Substitutions at the interface between a nanobody and ApaG

The target was ApaG, annotated as a Co2+/Mg2+ efflux protein, from a Marinimicrobia bacterium. Its sequence was: MKNNVIITVKSKYLADKSLPQKSYFLFSYKVNILNKRADSVRLISRYWNIIDGDGNNEDIYGPGVVGQQPWIKKNERFEYTSYCPLKTPIGKMGGAFQMTKDEIEFFDVPILHFELAANQELN

The site consisted mainly of β-strands and neighbouring loops, with a mixture of aromatic, aliphatic and charged side chains. The binder was a nanobody of 118 residues, which started as: EVQLVESGGGLVQPGGSLRLSCTASGMNSDLFQMGWYRQAPGNQRELAATILIDGDTEYADSVKGRFTISRDKNTVYLQMNSLKPEDTAVYYCHLQILIGYGIDYNYWGQGTQVTVSS

The predicted pose of the binder on its target:
């Protein structure tokens, strides 16, 4: 059975906080986690795989999200925004959340790679 | 060395107003966001309002139209109008500083009690 935890992500390029001439492109990403399971789940840790436009890879692991390890009840959403700098104006990001229903057994909820893209340049 | 100084809580009647403030100091970066979370007895800490690095605001559904978050440099304010008993909670200032590569630091204030009762 699929885990019935639905993760959607919306990204946005932050032009005013970016420095393209220094290869610094800042993106925000807004994560929405919807628990469609019959039980509550707790978010324990995050994994992010970040791939820039040159194909360089970065793997980030950390506890929780935004300083929290929230419980998410049946049909409840948890939403947060965080940030990702890239050295290129385009890249992608994906990974997984480690979750648990009972703090005894843990499972990963995959996050399919989503695009991070700055506004297109005029040629 | 990062410090958050909160003020503005208290006791108020239903329908009343309060304004919270939180001043952050000791950051090495201008890339940070600030907000307010709240925790009622028996509940986990939940978002009330946040103002993002780019200035966009986000609100919990339960406070939309009644609460307004604003920021002046390193100080964030939460104007709370039309307060209801269910707004009773400890309100925590939240600071998120971007470090890079999807890594951030998160800091929490000591919390300020807001009590709405007749």
């Amino acid at each position: 059975m699929k885990n019935n935890v639905i993760i959607t992500v919306k990204s946005k390029y932050l032009a005013d906080k970016s420095l393209p001439q220094k290869s610094y492109f800042l993106f925000s990403y807004k994560v929405n986690i919807l628990n469609k399971r019959a039980d509550s789940v707790r978010l324990i840790s995050r994994y992010w795989n970040i791939i820039d436009g040159d194909g360089n890879n970065e793997d980030i692991y950390g506890p929780g999200v935004v300083g929290q390890q929230p419980w998410i009840k049946k049909n409840e959403r948890f939403e947060y925004t965080s940030y990702c700098p890239l050295k290129t104006p385009i890249g992608k990001m994906g990974g997984a959340f480690q979750m648990t229903k009972d703090e005894i057994e843990f499972f990963d909820v995959p996050i399919l790679h989503f695009e991070l893209a700055a506004n297109q340049e005029l040629n | 060395e990062v410090q958050l100084v909160e003020s503005g809580g208290g006791l108020v009647q239903p329908g009343g107003s309060l304004r919270l403030s939180c001043t952050a100091s000791g950051m090495n970066s201008d890339l940070f966001q600030m907000g307010w979370y709240r925790q009622a007895p028996g509940n986990q800490r939940e978002l009330a309002a946040t103002i993002l690095i780019d200035g966009d605001t986000e609100y919990a559904d339960s406070v939309k139209g009644r609460f307004t978050i604003s920021r002046d440099k390193n100080t964030v304010y939460l104007q709370m109008n039309s307060l209801k008993p269910e707004d009773t909670a400890v309100y925590y200032c939240h600071l998120q500083i971007l470090i890079g590569y999807g890594i951030d630091y998160n800091y929490w204030g000591q919390g300020t009690q807001v009590t709405v009762s007749s």

All structures and binding outcomes described here were computed, and none was measured. Residues are numbered sequentially along each chain, without an antibody numbering scheme.

In the starting model, binder Q33 in CDR1, I53 in CDR2 and L98 in CDR3 gathered around target Y83. The acidic CDR2 residues D54 and D56 paired with target K12, and binder E58 with target K30. Framework residues met the target loop carrying Q68 and W71. This nanobody served as the initial running best, and each design was made from the running best of the time.

The first design, L52->N/I53->F/G100->R, was predicted to diminish binding greatly. Binder L52 had rested on target T81, I53 had lain against target K17 and Y83, and G100 had grazed target P85. No reliable pose emerged for the variant, so the loss could not be traced to a particular contact.

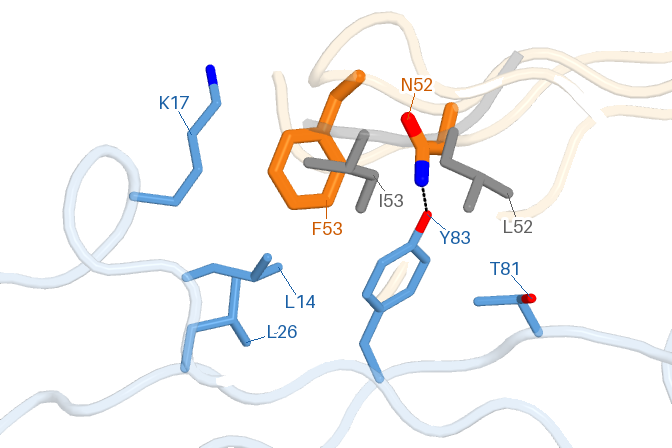
Binder I53->F and L52->N near target K17, T81 and Y83, with old side chains in gray, new ones in orange and target residues in blue. In every panel, a dashed line is a polar contact in that particular model; the discussion ignores those that don't recur across predictions.

With I53->Y/Y101->W/N106->Y, predicted affinity was essentially unchanged. Binder Y53 kept the isoleucine's contacts and added target L26, while Y106 stayed against target V66 and G67. The tryptophan at 101 left target E58 and I60 for Y24, P85, L86 and K87. The larger aromatics seemed to fit without net benefit, and they were not retained.

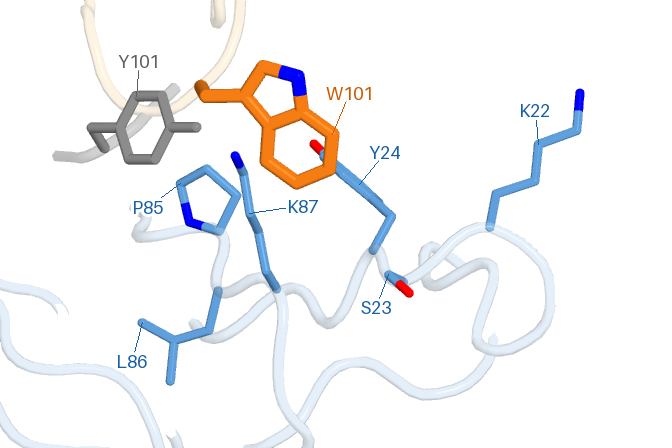
Binder Y101->W near target Y24, P85, L86 and K87, with the old binder laid onto the new pose.

D56->F/E58->I/G100->L produced a large predicted loss. It removed the binder carboxylates that had paired with target K12 and K30, one of which had also hydrogen-bonded to target T81. Hydrophobic side chains cannot replace such bonds, which offered a plausible explanation, although the variant could not be placed with confidence and the leucine at 100 may have contributed.

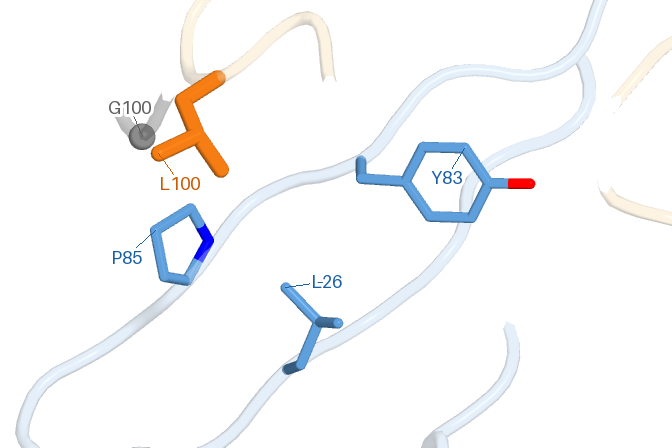
Binder G100->L beside target L26, Y83 and P85.

The CDR3 substitutions I99->T/Y101->K/I103->Q were expected to enhance affinity. Binder position 99 made no lasting contact in either form, and Q103 lay against target I60 as the isoleucine had. Where Y101 had packed against target E58 and I60, K101 only brushed these residues, I50 and P85. A more polar loop may have suited this partly acidic surface, but the contacts did not explain the gain. This design became the running best.

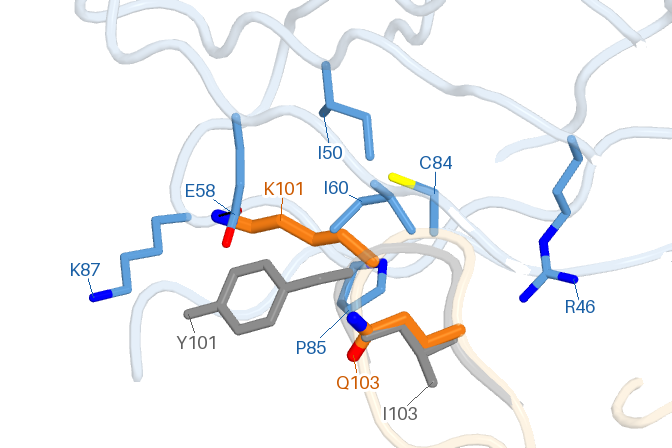
Binder Y101->K and I103->Q near target I50, E58, I60 and P85.

I53->W/L98->I/K101->I underperformed badly in silico. Binder W53 reproduced the existing contacts, and I101 settled against target I50 and P85. However, I98 kept target Y83 while losing L26, and framework R45 lost its backbone hydrogen bond to target Q68. The altered shapes may have shifted the nanobody, though no single substitution could be blamed.

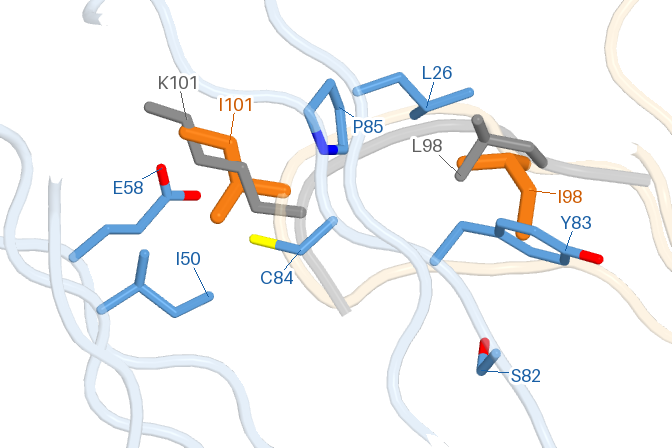
Binder K101->I and L98->I with target L26, I50, Y83 and P85.

D56->Q/E58->N/K101->I was predicted to destabilize the complex. The neutral amides only skimmed target K12 and K30, where the acids had formed salt bridges, while binder I101 packed against target I50 and E58. Since the CDR2 replacements remained polar, the result suggested that charge itself mattered there, although the isoleucine was also a possible cause.

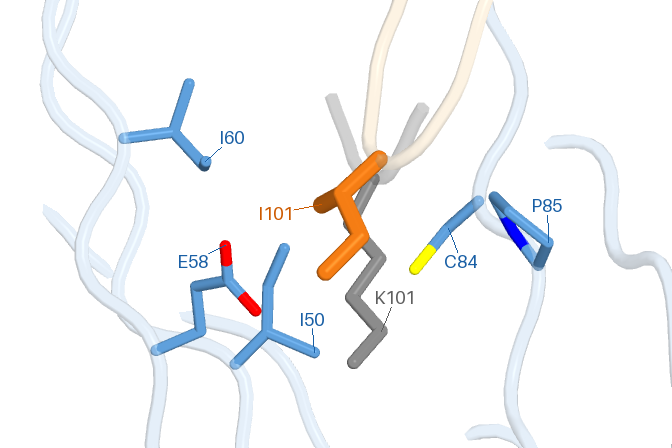
Binder K101->I among target I50, E58, I60 and P85.

For I53->V/H94->K/N106->R, a steep loss of affinity was predicted. The design shortened the binder side chain lying on target K17 and Y83, and put positive charges at two positions near target V66. Such charges might be poorly accommodated beside a valine, but there was no trustworthy pose in which to check this.

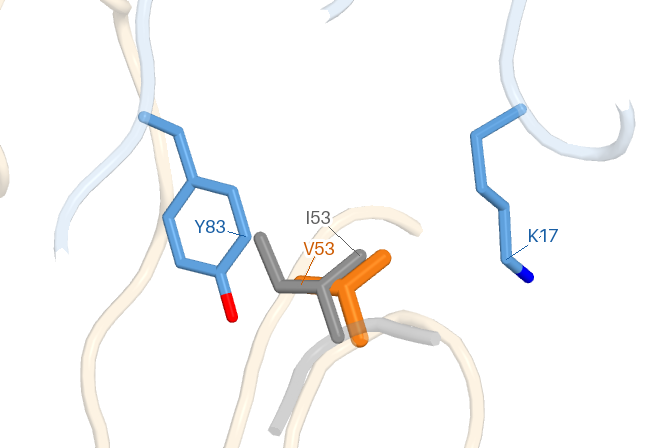
Binder I53->V next to target K17 and Y83.

The single substitution K101->R left predicted binding about where it was. Arginine formed a salt bridge with target E58, which lysine had only brushed. An exposed ion pair often repays little more than the cost of shedding water, which may have applied here. Lysine was kept.

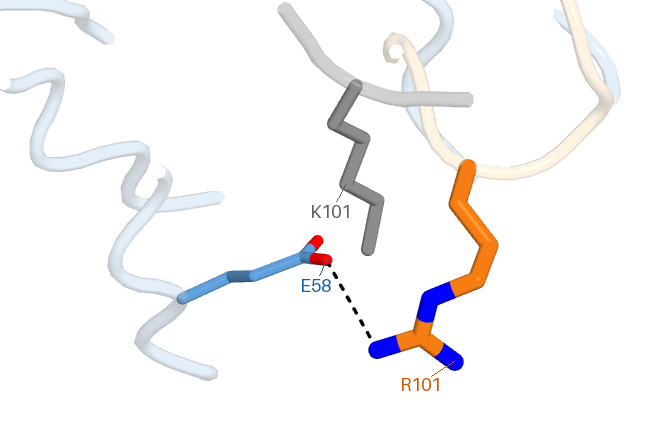
Binder K101->R and target E58, with the old binder superimposed on the new pose.

Q96->M, also made alone, was predicted to boost binding. This CDR3 glutamine had hydrogen-bonded to target S82, whereas methionine packed against target V66 and Y83. A flexible, nonpolar side chain apparently suited these hydrophobic neighbours better, even though binder Q103 loosened its contact with target I60. M96 was carried into the running best.

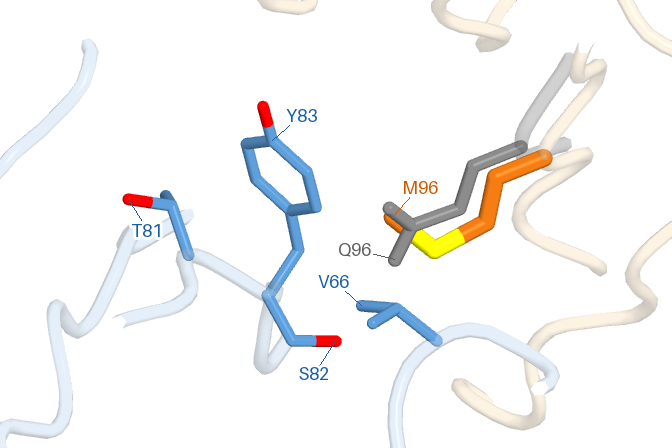
Binder Q96->M near target V66, S82 and Y83.

M96->Q/K101->Y/Q103->I, which restored three starting residues, was expected to reduce affinity sharply. Binder Q96 made only glancing contact where methionine had packed, Y101 lay against target K87, and I103 found no steady partner. The result agreed with the earlier preference for methionine, without separating the three reversions.

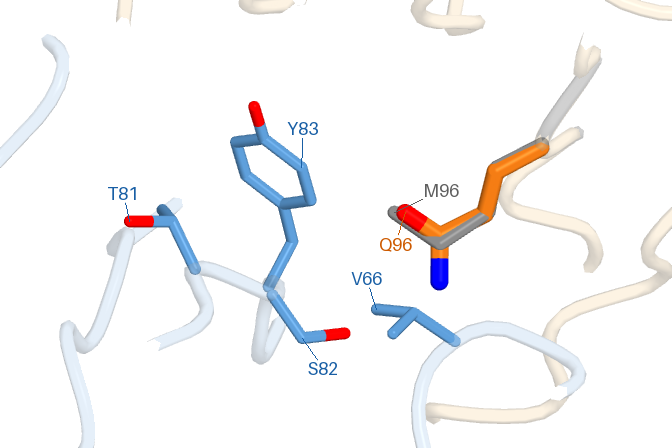
Binder M96->Q with target V66, T81, S82 and Y83.

N28->T/L98->A/G102->A performed on a par with the running best in silico. Binder position 28 had no stable contact before or after, and A98 kept target Y83 but lost L26. Where glycine had scarcely met the target, A102 packed against target Y29 and W48, and its backbone hydrogen-bonded to target R46 and to the backbone of Y83. Binder D104 meanwhile lost its salt bridge with R46. Gains and losses may have cancelled, and the design was set aside.

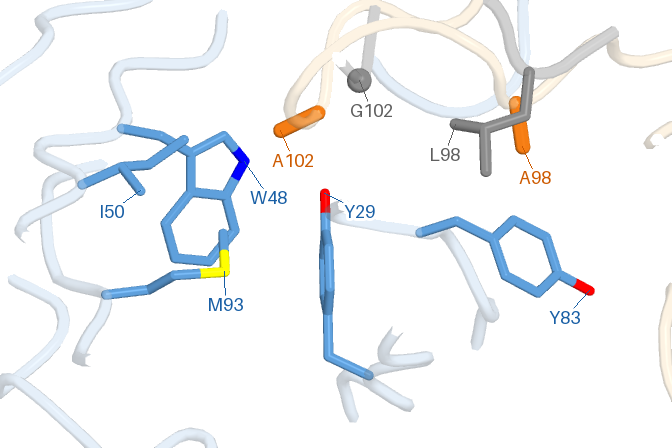
Binder G102->A and L98->A near target Y29, W48 and Y83, with the old binder overlaid on the new pose.

A large predicted loss followed I53->T/G102->Q/Q103->H. Binder T53 held target Y83 but lost K17, Q102 reached target Y29, I50, I60 and the Y83 backbone, and H103 rested on target I60. Elsewhere, binder R45, L98 and D104 lost contacts with target Q68, L26 and R46, respectively. The new CDR3 contacts may have come at the expense of the wider interface.

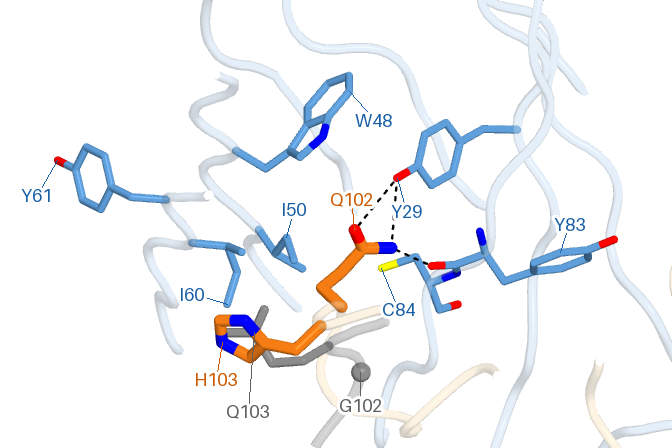
Binder G102->Q and Q103->H near target Y29, I50, I60 and Y83.

G102->A/D104->A/Y105->D was predicted to stabilize the complex. Binder A102 again met target Y29 and W48 and made both backbone hydrogen bonds, while K101 gained packing against target I50, C84 and P85. A104 gave up the salt bridge with target R46, binder L98 lost target L26, and position 105 remained without a steady partner. Alanine, being less flexible than glycine, plausibly seated the loop against the target strands, but its contribution was not isolated. All three substitutions entered the running best.

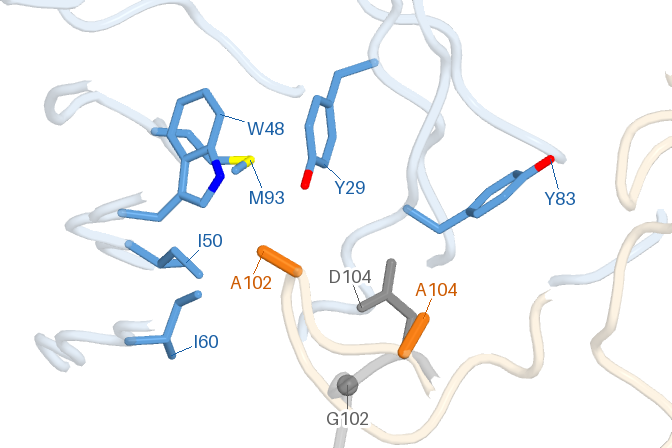
Binder G102->A and D104->A near target Y29, W48 and Y83, with the old binder laid onto the new pose.

Q33->R/K101->R/A102->P underperformed in silico. Binder R33 traded a hydrogen bond to target Y83 for one to the T81 backbone, and R101 lost the lysine's packing and its salt bridge with target E58. P102 moved to target I50, E58 and I60, abandoning the alanine's aromatic neighbours and backbone bonds. Proline lacks an amide hydrogen and constrains the chain, so it may have disrupted that pairing.

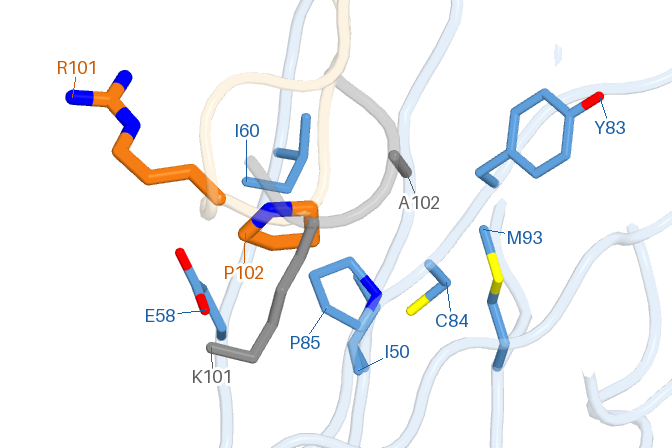
Binder A102->P and K101->R beside target I50, E58, I60 and P85.

Q33->R/L98->A/A104->D was expected to reduce affinity. Binder D104 recovered the salt bridge with target R46, but R33 and I53 lost their contacts with target Y83, and A98 hardly reached it. The restored ion pair apparently could not make up for thinner contact around this tyrosine.

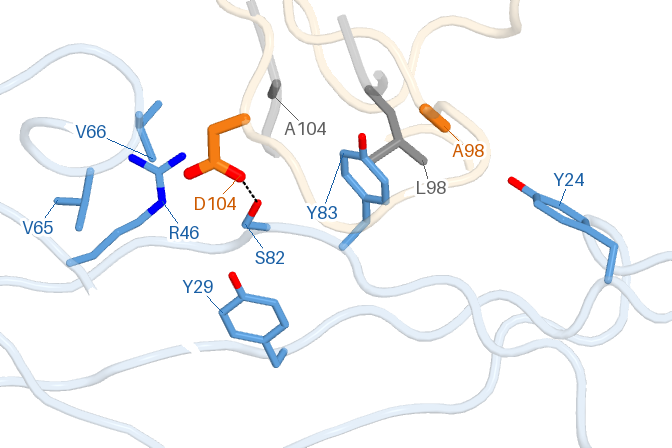
Binder A104->D and L98->A with target Y24, R46 and Y83.

L98->D/K101->S/Q103->E was predicted to diminish binding severely. Binder D98 hydrogen-bonded to target Y24 in place of packing against Y83, and S101 lost the lysine's packing and salt bridge. E103 remained on target I60, but binder A102 lost target Y29, R46 and W48. Adding two acids and removing a lysine probably made the loop a poor match for a hydrophobic patch bordered by target E58.

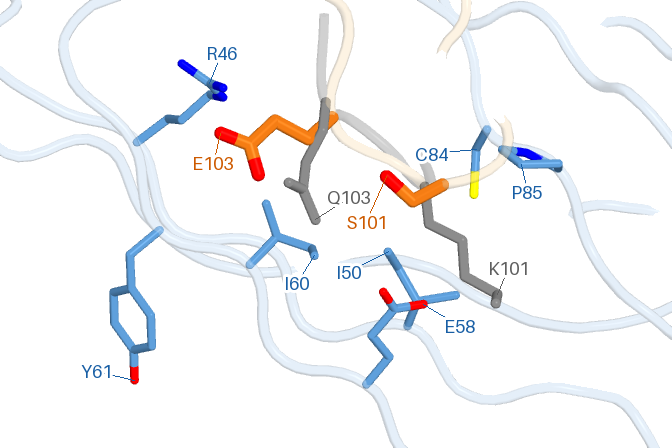
Binder K101->S and Q103->E near target I50, E58, I60 and P85.

The best design overall was the thirteenth, which carried Q96->M/I99->T/Y101->K/G102->A/I103->Q/D104->A/Y105->D, all in CDR3. It far outperformed the starting nanobody in silico, and its interface was modelled with confidence. Its sequence was: EVQLVESGGGLVQPGGSLRLSCTASGMNSDLFQMGWYRQAPGNQRELAATILIDGDTEYADSVKGRFTISRDKNTVYLQMNSLKPEDTAVYYCHLMILTGKAQADNYWGQGTQVTVSS

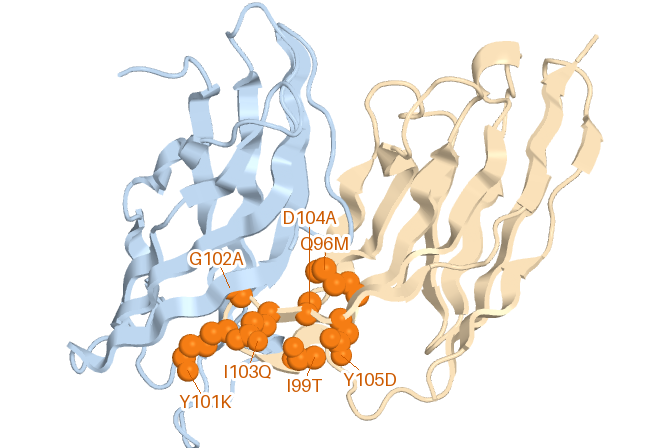
The whole final complex, with the target in pale blue, the binder in pale orange and side chains that differ from the start as orange spheres.

Taken together, the predictions favored a binder that surrounded target Y83 with a hydrogen-bonding Q33 and nonpolar I53, M96 and L98. Of the retained substitutions, only methionine at 96 had a predicted benefit shown in isolation. The favored design also had a small alanine at 102, against target Y29 and W48, and a lysine at 101 that combined packing with a salt bridge to target E58. It kept acids at binder 54, 56 and 58 opposite target K12 and K30, along with the framework contacts to target Q68 and W71. The salt bridge from binder 104 appeared dispensable.

On the evidence of combined substitutions, the predictions argued against neutralizing binder 56 and 58, thinning the contacts around target Y83, placing glutamine or proline at binder 102, or introducing acids at 98 and 103 while shortening 101. Both designs that enlarged binder G100 also fared poorly. Added bulk or an extra contact was no guarantee of a predicted gain.